Interviewer: The target is a PadR N-terminal domain-containing transcription regulator from Lactobacillales: MNNSQLLKGTLEGCVLAILNTKEVYGYELVYLLRQKGFNQVVGGTIYPLLQKLERQGCVTSIKRPSEDGPDRKYYTLTAKGQQQLAQFDKEWQTLTTIVADLLHTNQEEQE

The starting antibody Fv is: VH: QVQLQQSGTELVMPGASVKMSCKASGYSIKYYEMHWVKQRPGQGLEWIGSIYLEEDSISHNEKFKGKATLTVDESSSTAYMQLSSLTSEDSAVYFCSRYDPDEGFAEYWGQGTSVTVSS VL: DIVLTQSPAILSVSPGERVSFSCRASQNIINTLHWYQQRTNESPRLIIKYAKTLASGIPSRFSGSGSGTDFTLSINSVESEDIADYYCQQYYILPMTFGGGTKLELK

Predicted complex (target, then binder):
């Protein structure tokens, strides 16, 4: 996923989806996204999204102490965040249906 | 209090290797990314790569894959970069810098290690 | 790779003048753009993080603006200590890249 506009449009939904399953810290999100195939993602990819989501009330964060490392901010999804995820899921299904239909039309014309 | 102290100037022959160090103090080297940056005389900054011990992660600029090898010795709190098969193009100042893996900017830089490859 | 294009290559100004440095990214990087100052024979020094936020210890005459692809560093009244090279840098996605730099000099 190398197109920055497409990455921006889908990455927020992916972050909400991960947070819907567990509490994570910033680089843990990076790790999980890279495991799914977002190979170019780094902390600077995710940090602006998390700040935006926290400003909007879609996530909350707490600092937790570490045994011998820095304290880390852990993020969790709020009820508003769950509503945002549900809306993204709905919009994504609509978009993918439209795009798939148009691509299928192209295949039929070429056959 | 955070300091990055780099090893001294290297004068080396073409075809040789050089290994330079970046000693970190004032923090635990395990929990931050250590980056390396090249600057040729009168030129701009070029990213070489990074190493992050906590996630066992190494990233390279493709231009430096095979040229630069990055390691960290946690017990001595020291990052290393080895440059192999040196040519005159490798003559430069090399900086180490510490990046927060969550925020991704470099507030702390080493003083630089000058490498000169004799012709 | 994200290409950062800095312009102009050289800025010549008199002390007290306002100056602006331009950095254009080849892709949308939101606000993940940082500015560094490098004086002759020194290490780079962080001036601005995330397009607009002053780094610790940086004089208030420095400011940053922009988002997406177009970014500006400004000095509202240049002082002699500001003579340096200035670099923009992105770490929005791998690989990390720097702009080519802008040299600030006095007339």
């Amino acid at each position: 996923m190398n197109n920055s506009q497409l990455l921006k449009g889908t990455l927020e939904g992916c972050v909400l989806a991960i947070l819907n399953t567990k509490e994570v810290y910033g680089y843990e999100l990076v790790y999980l996204l890279r495991q799914k195939g977002f190979n170019q993602v780094v902390g600077g990819t995710i940090y602006p999204l998390l700040q935006k989501l926290e400003r909007q009330g879609c996530v909350t964060s707490i600092k937790r102490p570490s045994e011998d490392g820095p304290d880390r901010k852990y993020y969790t999804l709020t009820a508003k965040g769950q509503q945002q995820l549900a809306q993204f899921d709905k919009e994504w299904q609509t978009l993918t249906t439209i795009v798939a239909d148009l691509l299928h039309t192209n295949q039929e014309e070429q056959e | 209090q955070v300091q990055l102290q780099q090893s001294g100037t290297e004068l080396v022959m073409p075809g040789a290797s050089v290994k330079m160090s970046c000693k970190a103090s004032g923090y635990s080297i395990k929990y931050y990314e250590m980056h390396w940056v090249k600057q040729r005389p009168g030129q701009g900054l070029e990213w070489i790569g990074s190493i992050y011990l906590e996630e066992d992660s190494i990233s390279h600029n493709e231009k430096f894959k095979g040229k630069a090898t990055l390691t960290v010795d946690e017990s001595s709190s020291t990052a290393y970069m080895q440059l192999s098969s040196l040519t005159s193009e490798d003559s430069a100042v090399y900086f180490c810098s510490r990046y927060d893996p969550d925020e991704g900017f470099a507030e702390y830089w080493g003083q630089g290690t000058s490498v000169t490859v004799s012709s | 790779d994200i290409v950062l294009t800095q312009s102009p290559a050289i800025l010549s100004v008199s002390p007290g003048e306002r100056v602006s440095f331009s950095c254009r990214a080849s892709q949308n990087i939101i606000n993940t753009l940082h500015w560094y100052q490098q004086r002759t024979n020194e290490s780079p020094r962080l001036i601005i993080k995330y397009a607009k936020t002053l780094a610790s210890g940086i004089p208030s005459r420095f400011s940053g603006s922009g988002s997406g692809t177009d970014f500006t560093l400004s000095i509202n009244s240049v002082e002699s200590e500001d003579i340096a090279d200035y670099y923009c840098q992105q770490y929005y996605i791998l690989p990390m890249t720097f702009g080519g730099g802008t040299k600030l000099e006095l007339k």

How does it sit?

Designer: Every structure and binding outcome here is computed, not measured. Antibody residues carry HC (heavy chain) or LC (light chain) and are numbered sequentially along each; all others are the target's. The HC covers Tyr27 and the stretch from Asp68 to Arg72, while the LC lies along Gln40 to Pro48.

Interviewer: Round one combines HC p.Ser59Ile, LC p.Tyr50Trp and LC p.Tyr92Val. The serine grazes Arg34, LC Tyr50 rests against Tyr47 and Pro48, and LC Tyr92 holds Thr45 through packing and backbone hydrogen bonds. Is predicted binding worse or better?

Designer: Far worse. No reliable pose emerges, and no single replacement can be blamed.

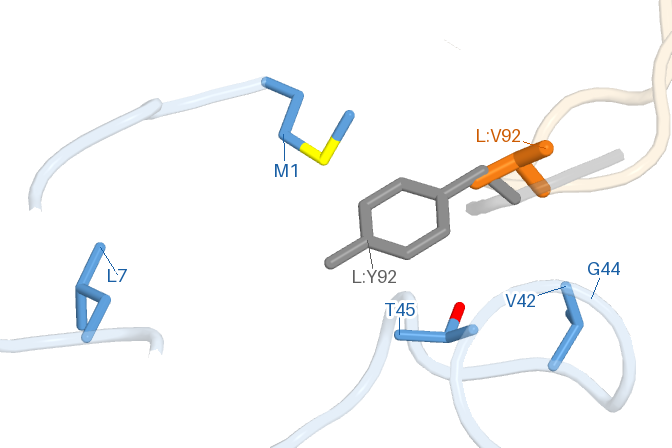
LC p.Tyr92Val near Val42 and Thr45, with the old side chain gray, the new orange and target residues blue. Each close-up shows one of several predicted models, with close polar atoms joined by dashes; the description keeps to bonds found in a majority of the models.

Interviewer: LC p.Asn31Ser replaces a residue that brushes Pro48. Which way, if any, does predicted binding move?

Designer: Upward, giving a new working design. Serine still brushes Pro48, HC Asp102 gains Gly26, and LC Gln27 and LC Asn28 release Ser4. These shifts don't clearly explain the gain.

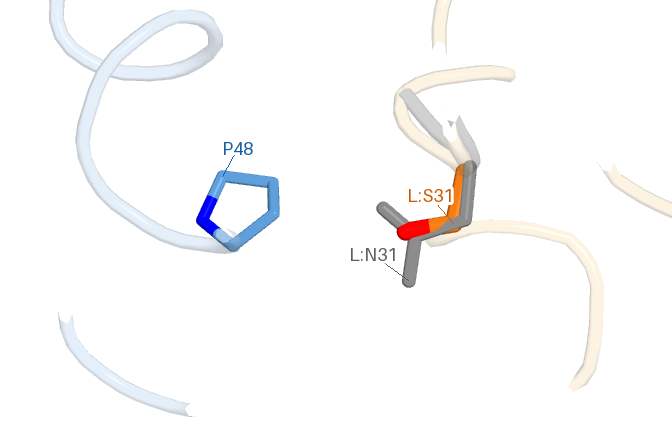
LC p.Asn31Ser beside Pro48.

Interviewer: HC p.Tyr31Lys comes with LC p.Tyr92His, at the Thr45 contact. HC Tyr31 hydrogen-bonds to Asp68 and lies against Asp68, Gly69 and Pro70. How does this variant fare?

Designer: Far worse in the prediction, with no trustworthy pose to interpret.

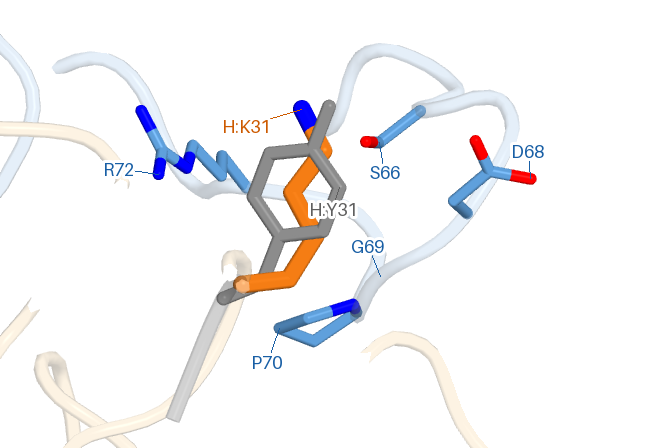
HC p.Tyr31Lys near Asp68, Gly69 and Pro70.

Interviewer: True or false: LC p.Tyr92Ser alone, at that Thr45 contact, weakens predicted binding.

Designer: True, greatly, and the pose is again uncertain. Although the tyrosine's hydrogen bonds use its backbone, its ring may position the loop to make them.

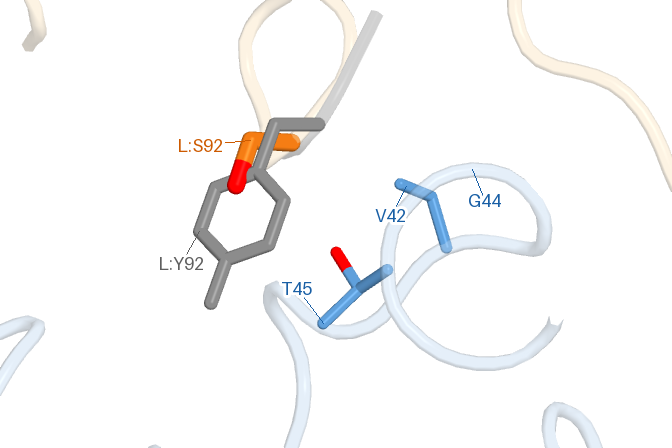
LC p.Tyr92Ser near Val42, Gly44 and Thr45.

Interviewer: Take HC p.Glu103Lys with LC p.Ile30Val. The glutamate leans on Tyr47; the isoleucine skims Lys8 and Pro48. Does this outperform the working design?

Designer: Yes, it is predicted to, and both are kept. Their contacts persist, and LC Leu94 gains packing against Gln40. The charge reversal might help, but its effect isn't isolated.

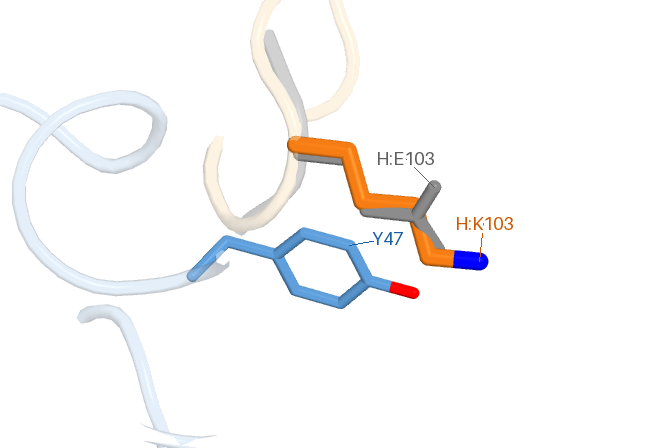
HC p.Glu103Lys beside Tyr47.

Interviewer: HC p.Pro101Ser, LC p.Val30Trp and LC p.Ile93Ser replace residues that respectively meet Tyr27, skim Lys8 and Pro48, and meet Gln40. Worse or better?

Designer: Predicted binding is worse. HC Ser101 scarcely reaches Tyr27, LC Trp30 presses on Lys8, and LC Ser93 keeps Gln40. LC Tyr92 loses a backbone hydrogen bond to Thr45, which may contribute.

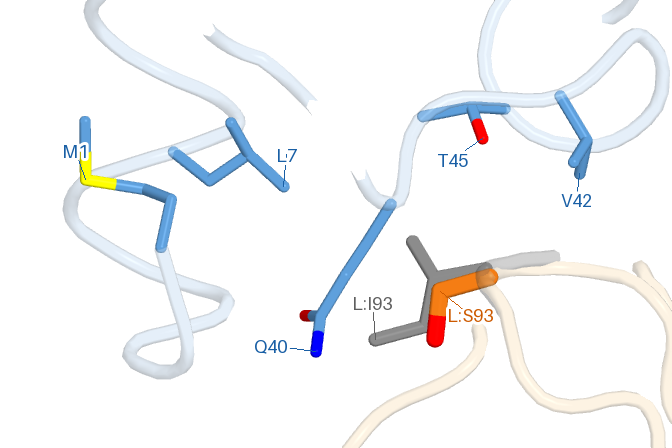
LC p.Ile93Ser near Gln40, Val42 and Thr45.

Interviewer: Next come HC p.Ser28Asp, HC p.Glu54Asp and LC p.Tyr50Phe. The serine has no stable contact, the glutamate forms a salt bridge with Arg72, and the tyrosine covers Tyr47 and Pro48. Where does modelled binding go?

Designer: Downward. The bridge and ring packing survive, and HC Asp28 grazes Asp68. Repulsion between those aspartates is possible, but the contacts don't settle it.

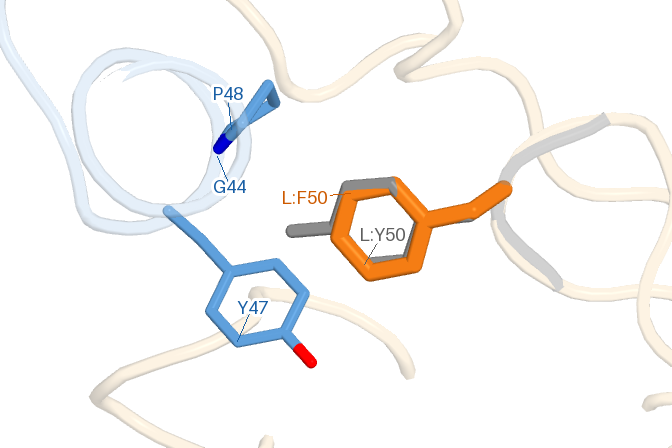
LC p.Tyr50Phe near Tyr47 and Pro48.

Interviewer: HC p.Tyr31Glu alone replaces the ring lying along Asp68 to Pro70. How does it fare?

Designer: Far worse, by prediction. Of that loop, glutamate keeps only Gly69, and it takes over the Arg72 salt bridge from HC Glu54. HC Tyr32 picks up Pro70, but that apparently cannot make up for the lost ring and hydrogen bond.

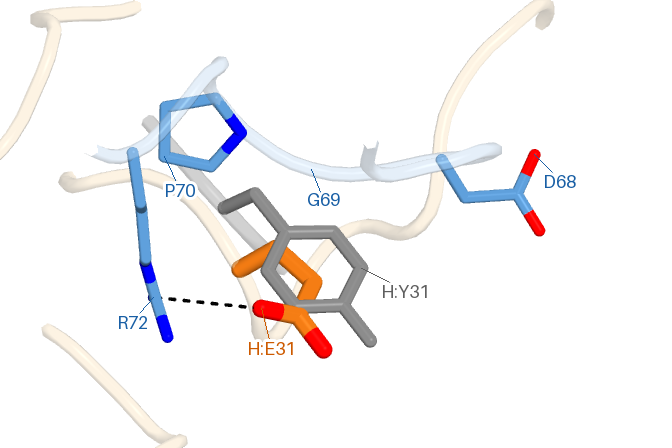
HC p.Tyr31Glu near Asp68, Gly69, Pro70 and Arg72.

Interviewer: Consider HC p.Ser57Leu, HC p.Pro101Leu and LC p.Met96Ser. The serine brushes Tyr27 and Arg34, the proline sits against Tyr27, and the methionine has no lasting contact. True or false: predicted binding weakens.

Designer: False, it is predicted to strengthen, and all three join the working design. HC Leu57 reaches target Tyr31, while HC Leu101 meets Pro70 and Arg72. HC Tyr32 gains Pro70, and HC Glu33 packs and hydrogen-bonds with Tyr27 as HC Glu55 leaves it. Broader nonpolar packing plausibly helps, though no replacement earns individual credit.

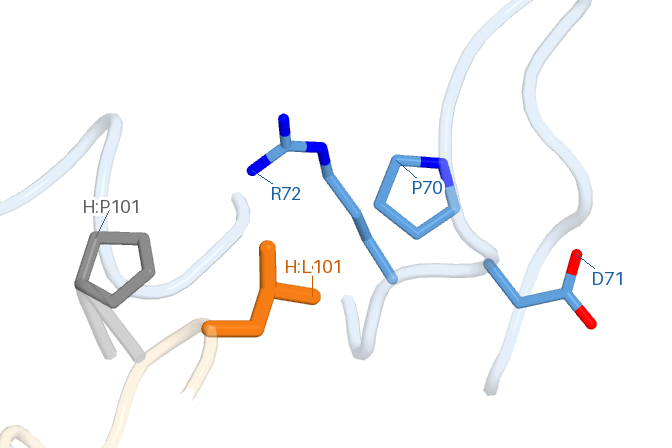
HC p.Pro101Leu near Pro70 and Arg72, with the old binder laid onto the new pose.

Interviewer: LC p.Tyr50Arg replaces the ring over Tyr47 and Pro48. Does it outperform the working design?

Designer: No, it is predicted to underperform. Arginine keeps only Tyr47, and HC Asp102 loses its hydrogen bond to the Tyr27 backbone. Tyrosine probably fits this pair of rings better than a flexible, charged chain.

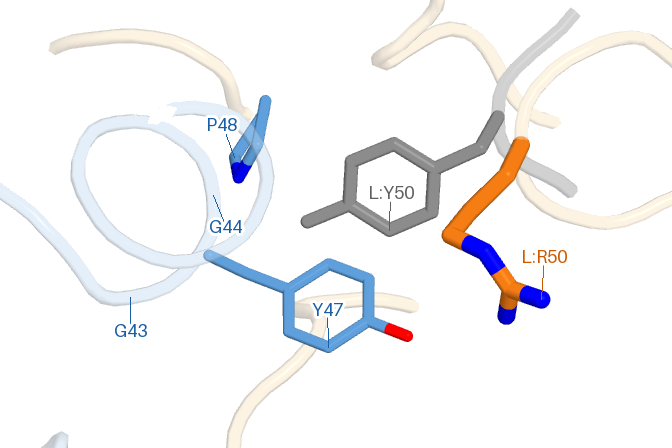
LC p.Tyr50Arg near Tyr47 and Pro48.

Interviewer: This round pairs HC p.Glu54Asp, at the Arg72 bridge, with LC p.Tyr91Trp, where tyrosine rests on Val42. Is computed binding worse or better?

Designer: Worse. Both contacts remain, but HC Leu101 leaves Arg72, and hydrogen bonds from HC Asp102 to Tyr27 and LC Gln27 to Ser4 disappear. The shorter acid or bulkier ring may shift the fit.

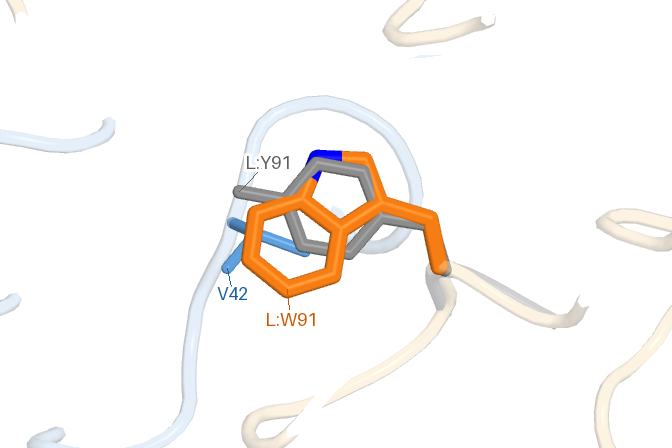
LC p.Tyr91Trp beside Val42.

Interviewer: LC p.Tyr50Asp, over Tyr47 and Pro48, accompanies LC p.Leu94Val. The leucine touches Val42 and Gln40, hydrogen-bonding to the latter through its backbone. Which way does predicted binding move?

Designer: Downward. The aspartate loses steady contact, and valine keeps Gln40 but loses Val42. HC Leu101 shifts to Tyr27, and HC Asp102 to Gly44 and Tyr47. The smaller side chains probably leave gaps.

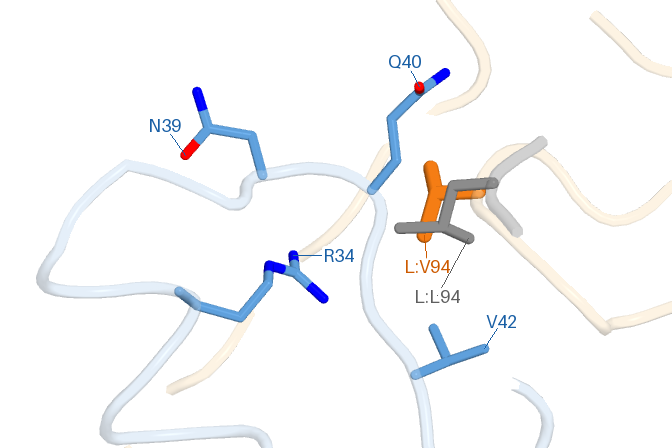
LC p.Leu94Val near Gln40 and Val42.

Interviewer: HC p.Tyr31Phe and HC p.Ser59Leu each remove a hydroxyl. The tyrosine now hydrogen-bonds to Asp68's side chain and backbone, and the serine to Arg34. How does the pair fare?

Designer: It is predicted to fare worse. Phenylalanine preserves the loop packing and leucine grazes Arg34, but those hydrogen bonds vanish, as does one from LC Leu94 to Gln40. One or both hydroxyls likely matter.

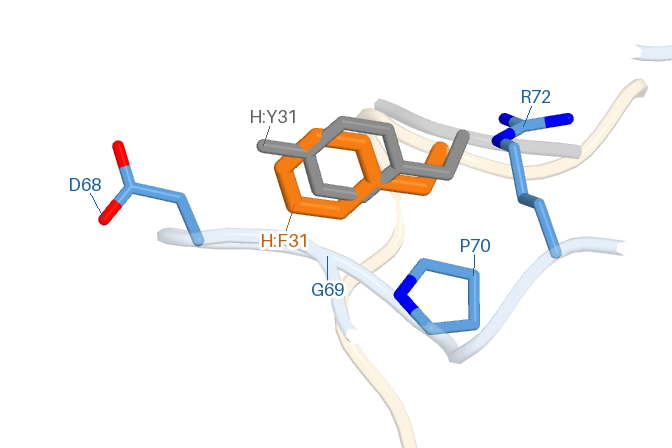
HC p.Tyr31Phe near Asp68, Gly69 and Pro70.

Interviewer: HC p.Tyr52Ile, LC p.Asn28Lys and LC p.Tyr50Trp replace residues that respectively meet Tyr27, brush Lys8, and cover Tyr47 and Pro48. True or false: predicted binding weakens.

Designer: True. Isoleucine and tryptophan keep those partners, while lysine loses Lys8, perhaps through repulsion. Hydrogen bonds from HC Asp102 to Tyr27 and LC Gln27 to Ser4 also go, suggesting a disturbed fit.

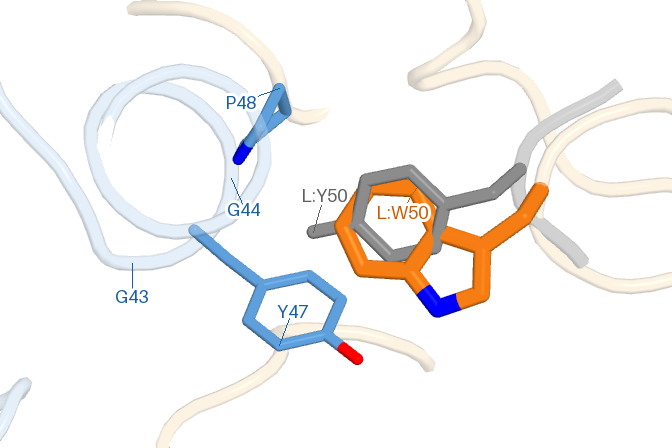
LC p.Tyr50Trp near Tyr47 and Pro48.

Interviewer: Take HC p.Glu33Trp, HC p.Asp102His and HC p.Lys103Ser. Both acids hydrogen-bond to Tyr27, and lysine lies against Tyr47. Does this outperform the working design?

Designer: No, it is predicted to fall far short. Tryptophan retains the Tyr27 contacts, but histidine turns to Tyr47 and serine to Tyr27. HC Glu55 loses target Tyr31, and HC Leu101 loses Arg72. A rearranged third HC loop may be responsible.

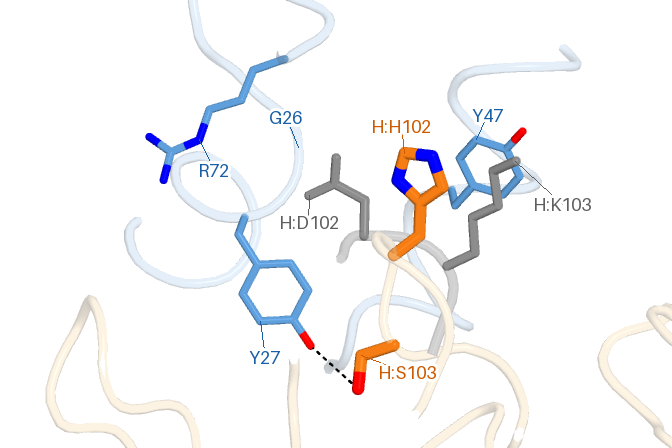
HC p.Asp102His and HC p.Lys103Ser near Tyr27 and Tyr47.

Interviewer: Which design comes out best?

Designer: The working design from round nine, predicted to bind far better than the start, with a confidently modelled interface. It carries HC p.Ser57Leu, HC p.Pro101Leu, HC p.Glu103Lys, LC p.Ile30Val, LC p.Asn31Ser and LC p.Met96Ser.

Its sequence is: VH: QVQLQQSGTELVMPGASVKMSCKASGYSIKYYEMHWVKQRPGQGLEWIGSIYLEEDLISHNEKFKGKATLTVDESSSTAYMQLSSLTSEDSAVYFCSRYDLDKGFAEYWGQGTSVTVSS VL: DIVLTQSPAILSVSPGERVSFSCRASQNIVSTLHWYQQRTNESPRLIIKYAKTLASGIPSRFSGSGSGTDFTLSINSVESEDIADYYCQQYYILPSTFGGGTKLELK

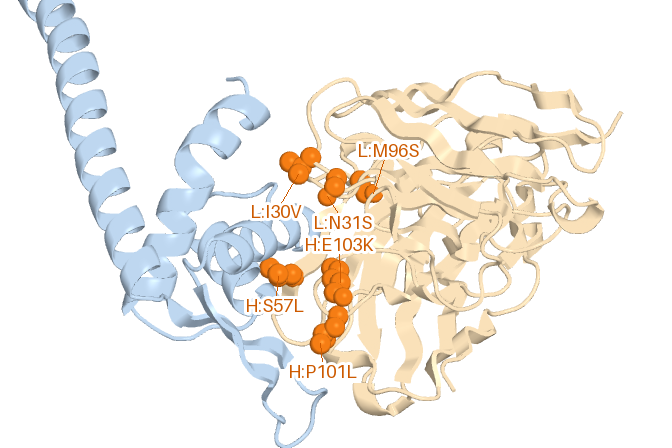
The final complex, with the target pale blue, the binder pale orange and side chains that differ from the start as orange spheres.

Interviewer: What does this target want from a binder?

Designer: The predictions most clearly favor three tyrosines: HC Tyr31 on the Asp68 loop, LC Tyr92 at Thr45, and LC Tyr50 over Tyr47 and Pro48. They also prefer serine to asparagine at LC position 31.

Less certainly, since these changed in groups, they favor nonpolar HC Leu57 and HC Leu101, HC Glu54 bridging to Arg72, HC Asp102 bonding to Tyr27's backbone, HC Lys103 against Tyr47, and LC Leu94 spanning Gln40 and Val42.

They argue against small or charged replacements for the three tyrosines. Even aromatic substitutes appear only in losing combinations, so keeping a contact does not guarantee keeping predicted affinity.